# A nanobody against VapC toxin

The target is a VapC toxin protein from a hydrothermal vent metagenome.

Target sequence: MNDVVMLDTNICSYIMRGASQSLKSHLMNARQDSLCISSIVLAEIEYGVAKSPKHQQAVNAFLKMVNIAEFDYSAAKHYGEIRHLLTAQGNIIGSNDLLIAAHSRSYGAVLVTNSMKKFARVPGLQLENWVEPKFIS

Starting nanobody, numbered sequentially along the chain: QVQLQESGGGLVQAGGSLRLSCVASGRDVDDTKDVWFRQAPGKERKFVAAILLLFTEYAESVKGRFTISRDNAKNTVHLQMNSLKPEDTAVYYCHSAQFKKNEDYWGKGTQVTVSS

All structures and binding effects here are computed, not measured, and may be mistaken.

## CDR1, CDR2 and the target's helices

Asp28Gly with Asp30Phe leaves the nanobody about as likely to bind, by the model, so the starting design remains the reference. Both CDR1 aspartates form salt bridges with target Lys64, whereas neither replacement makes steady contact. These charge pairs appear dispensable, perhaps because water competes well for exposed charges.

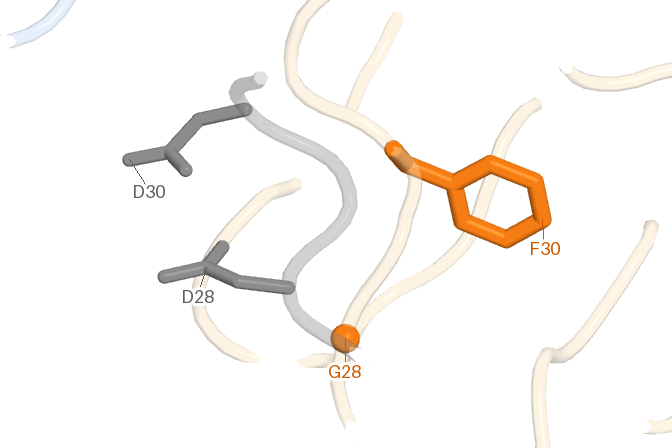
Asp28Gly and Asp30Phe, with old side chains gray, new ones orange and no target residue (blue in other close-ups) near enough to draw. Throughout, dashed lines are the polar contacts of just the one model drawn; the text counts only contacts that most of the models share.

The variant carrying Thr32Met and Leu52Asp is predicted to be less likely to bind and is dropped. In the reference, Thr32 only grazes target Met65, while Leu52 in CDR2 rests against target Leu27, Met28 and Met65. The variant cannot be placed reliably. A carboxylate among these nonpolar residues is a plausible cause, although the larger methionine may contribute.

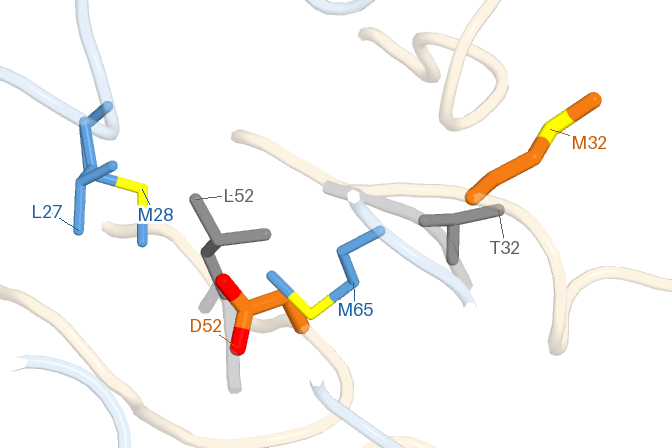
Thr32Met and Leu52Asp beside target Leu27, Met28 and Met65.

Asp28Pro and Leu52Ile together make binding more likely in the model, and this variant becomes the reference. Proline gives up the salt bridge to target Lys64. Isoleucine loses target Leu27 but keeps both methionines, and binder Ala50 now touches Met28. A branched side chain may fit this patch better, or proline may stiffen CDR1; the two effects cannot be separated.

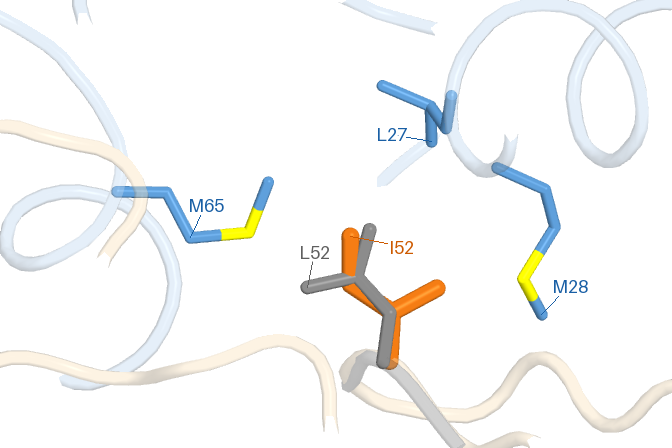
Leu52Ile with target Leu27, Met28 and Met65.

With Asp31Glu in CDR1, the modelled likelihood of binding rises again, and the mutation is kept. Aspartate simply lies against target Lys64; glutamate also reaches Met65, and its backbone hydrogen-bonds to that of Lys64. In CDR3, Lys100 gains a backbone hydrogen bond to target Gln32 as Phe99 loses one to target Asp33. The charge is unchanged, so the extra methylene probably helps by adjusting the fit.

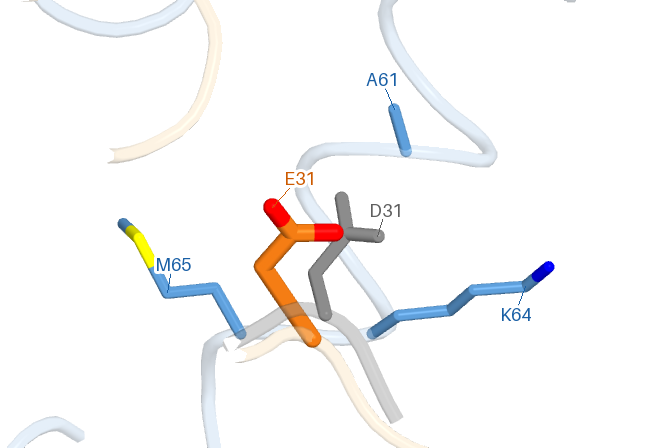
Asp31Glu near target Ala61, Lys64 and Met65.

## CDR3 between target Gln32 and Asn67

Gln98Glu with Lys100Phe is far less likely to bind, by the model, and is discarded. Gln98 has only marginal contact with target Gln32. Lys100, however, lies along target residues 64 to 67 and hydrogen-bonds to the backbone of Leu63 and Val66. No dependable arrangement emerges for the variant. Phenylalanine has no side-chain donor for those bonds, a likely cost, though the new charge at 98 could also matter.

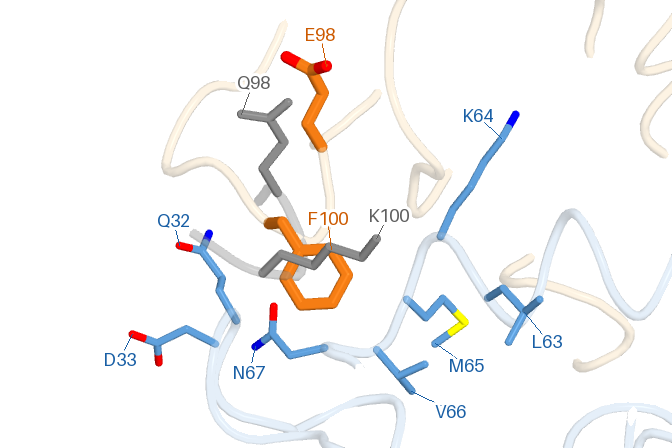
Gln98Glu and Lys100Phe with target Gln32, Asp33 and Leu63 through Asn67.

Asp104Glu makes no appreciable difference to the predicted chance of binding and is not retained. Neither acid has lasting contact with the target, so the added length seems to have nothing to engage.

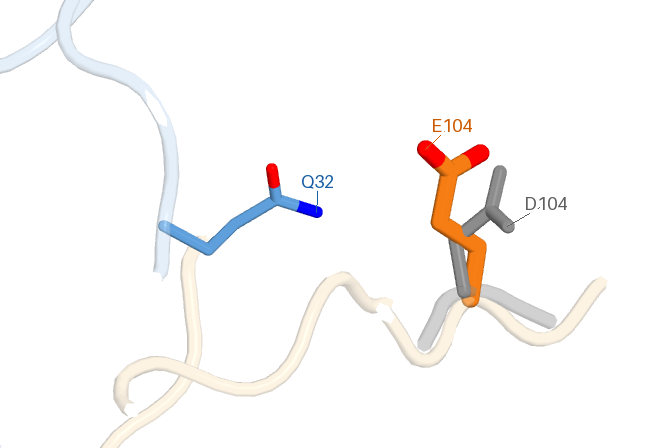
Asp104Glu and target Gln32.

The model rates Thr32Ser with Ala97Val as more likely to bind, and both enter the reference. Binder position 32 has no steady contact before or after, while valine, like alanine, sits against target Gln32. Binder Asp30 gains a salt bridge to target Lys64, Lys33 gains packing against target Met28, and Glu31 loses its backbone bond. Valine may fill the space more fully, but neither mutation is tested alone.

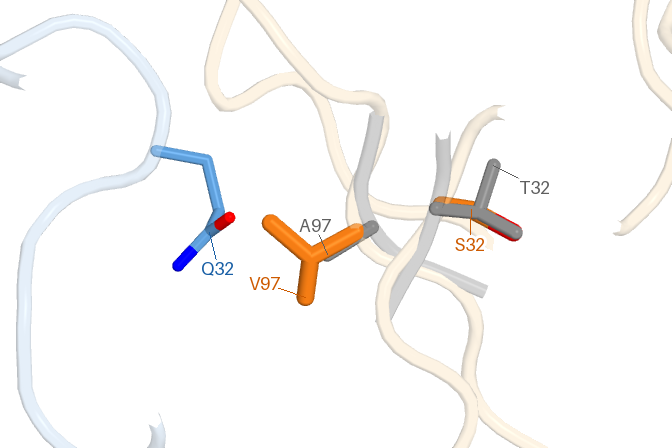
Thr32Ser and Ala97Val with target Gln32.

Phe99Trp and Lys100Arg yield a variant much less likely to bind in the model, and the reference stands. Phenylalanine contacts target Lys64 and Met65; tryptophan leaves Lys64 and reaches target Ala30, Asp33 and Leu35. Arginine hydrogen-bonds to the Lys64 backbone but loses lysine's contact with Asn67 and its backbone bond to target Gln32. Binder Asn102 also loses its hydrogen bond to Gln32. The bulkier pair may push CDR3 out of position.

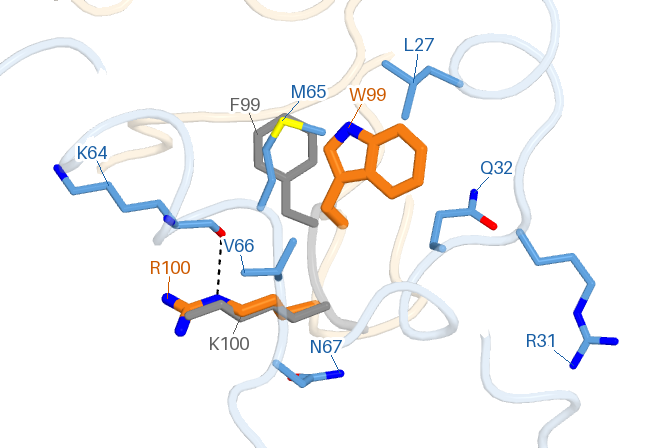
Phe99Trp and Lys100Arg among target Leu27, Arg31, Gln32 and Lys64 through Asn67.

Phe99Leu alone makes predicted binding far less likely and is set aside. Leucine keeps target Met65 but exchanges Lys64 for Gln32, while binder Lys33 and Ala50 stop packing against target Met28. Hydrophobicity alone seems insufficient here: the size and flat shape of the phenyl ring may help seat the neighbouring loops.

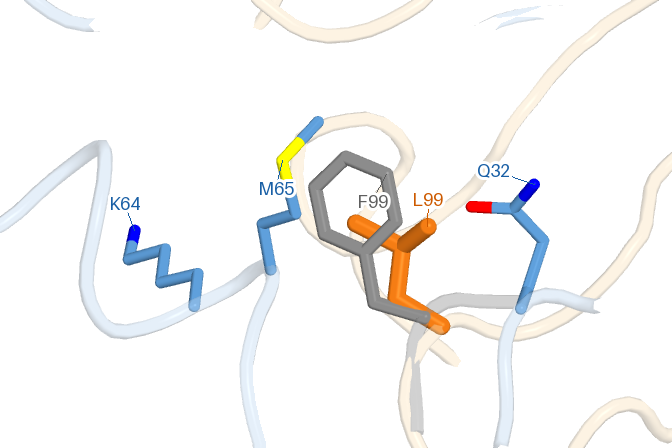
Phe99Leu beside target Gln32, Lys64 and Met65.

## Around target Lys24 and Met28

Combining Ala50Val with Ile52Val in CDR2 leaves the nanobody far less likely to bind, by the model, and neither is kept. Both original residues touch target Met28, and Ile52 also meets Met65. The variant's placement is too uncertain to read contacts from. Valine might crowd position 50, leave a gap at 52, or both.

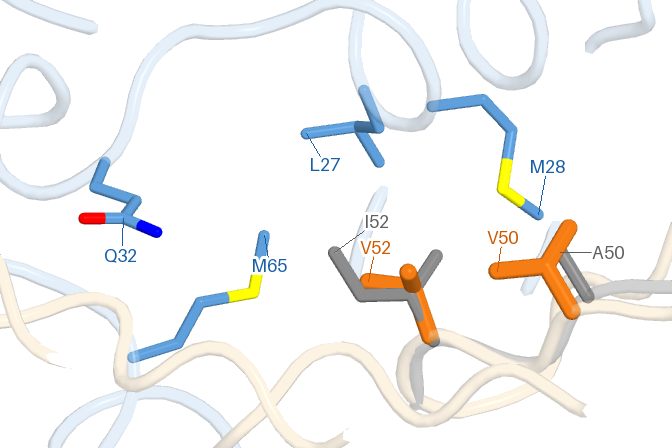
Ala50Val and Ile52Val with target Leu27, Met28, Gln32 and Met65.

Glu57Ile, also in CDR2, lowers the computed likelihood of binding, so glutamate stays. Its salt bridge to target Lys24 gives way to a nonpolar contact with Met28. That trade appears unfavorable, suggesting that this charge pair matters more than those from CDR1 to Lys64.

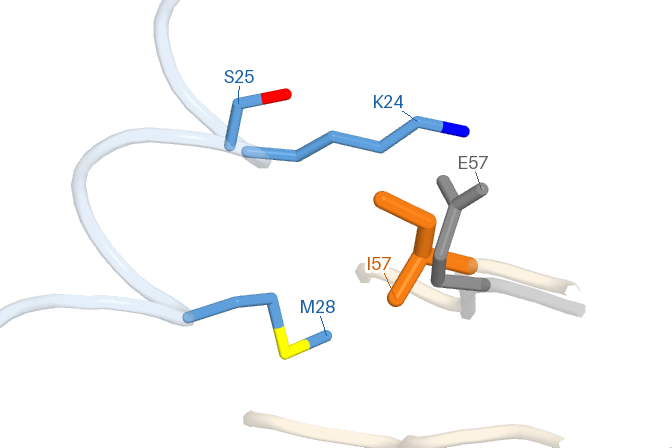
Glu57Ile near target Lys24, Ser25 and Met28.

For Phe55Ser with Val97Ile, the model finds binding much less likely, and the reference is unchanged. Phe55 in CDR2 nestles among target Ile15, Gly18, Ala19, Leu23, Lys24 and Leu27, whereas serine reaches only Lys24. The salt bridge from binder Glu57 also disappears. Ile97 preserves valine's contact with target Gln32, so the vacated hydrophobic pocket is the likelier, though unproven, cause.

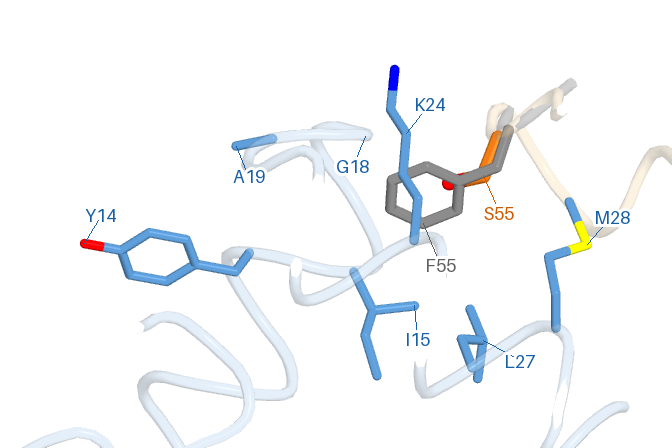
Phe55Ser with target Tyr14, Ile15, Gly18, Ala19, Lys24, Leu27 and Met28.

## The three loops around target Met65

Phe99Leu paired with Asp104Glu is far less likely to bind, according to the model, and is not carried forward. Here leucine keeps target Lys64 and Met65 and adds Gln32, while position 104 stays clear of the target. Binder Lys33 again loses its packing against target Met28. Given the earlier single mutations, the missing ring is the probable cause, even with its direct contacts preserved.

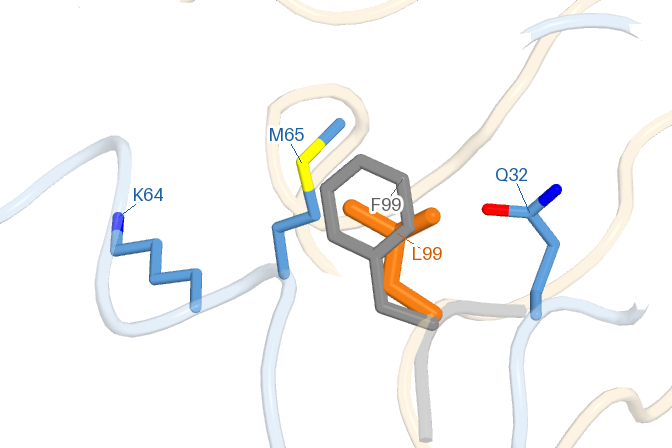
Phe99Leu with target Gln32, Lys64 and Met65.

Asp34Asn in CDR1 gives a design that the model considers more likely to bind, and it becomes the reference. Neither residue touches the target steadily, although binder Lys100 regains a hydrogen bond to the backbone of target Leu63. The contacts do not explain this well; removing the charge may act indirectly on the loops.

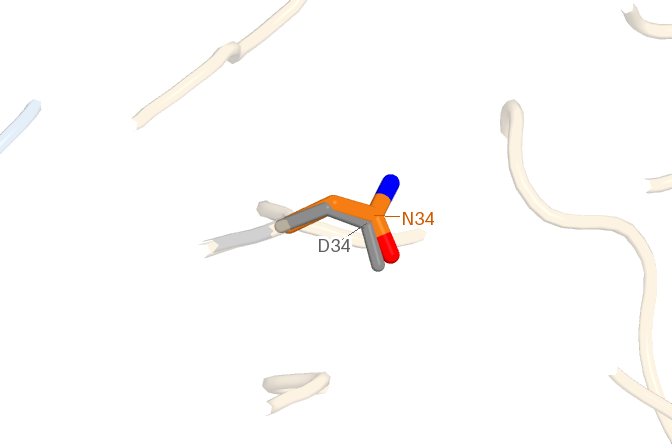
Asp34Asn, with no target residue near enough to draw.

Leu53Pro makes binding less likely by the model, and leucine is retained. This CDR2 position moves from target Phe62 and Met65 to Ala61 and Met65. Binder Leu54 leaves target Gly18 for Met16, Ala61 and Phe62, and binder Phe55 loses target Leu23. Proline's constrained backbone may reshape the loop, disturbing the Phe55 pocket despite the new contacts.

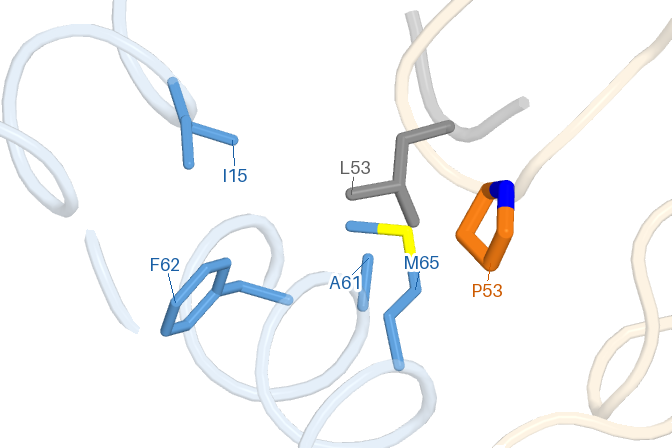
Leu53Pro among target Ile15, Ala61, Phe62 and Met65.

## The whole interface

The best design is the Asp34Asn variant, which also carries Asp28Pro, Asp31Glu, Thr32Ser, Leu52Ile and Ala97Val. It has a confidently modelled interface and is predicted to be far more likely to bind than the starting nanobody.

Final sequence: QVQLQESGGGLVQAGGSLRLSCVASGRPVDESKNVWFRQAPGKERKFVAAIILLFTEYAESVKGRFTISRDNAKNTVHLQMNSLKPEDTAVYYCHSVQFKKNEDYWGKGTQVTVSS

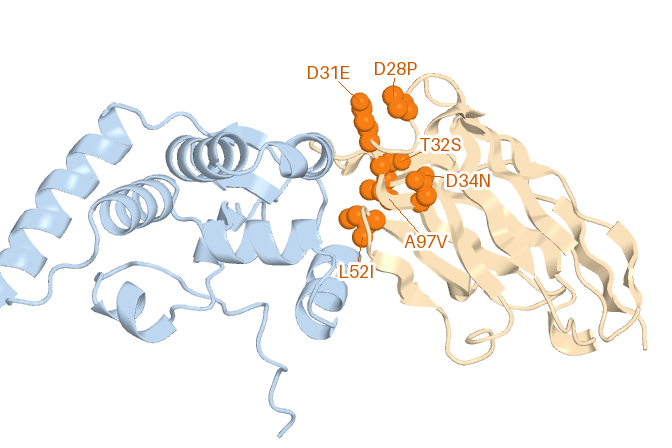
The final complex, with the target pale blue, the nanobody pale orange and side chains differing from the start as orange spheres.

The predictions favor a hydrophobic core in CDR2: Phe55 in the pocket by target Ile15, Leu23 and Leu27, small Ala50 and branched Ile52 against target Met28, and Leu53 against target Phe62 and Met65. Beside it, acidic Glu57 pairs with target Lys24. In CDR3 they favor aromatic Phe99 against target Met65, Val97 at target Gln32, and the slender, hydrogen-bonding Lys100 along target residues 63 to 67. In CDR1, glutamate is preferred to aspartate at 31, and asparagine to aspartate at 34, while the salt bridges to target Lys64 appear optional.

The predictions argue against leucine at binder position 99, proline at 53 and isoleucine at 57. With less certainty, since these were tried only in pairs, they also disfavor aspartate at 52, valines at 50 and 52, serine at 55, tryptophan at 99, and phenylalanine or arginine at 100.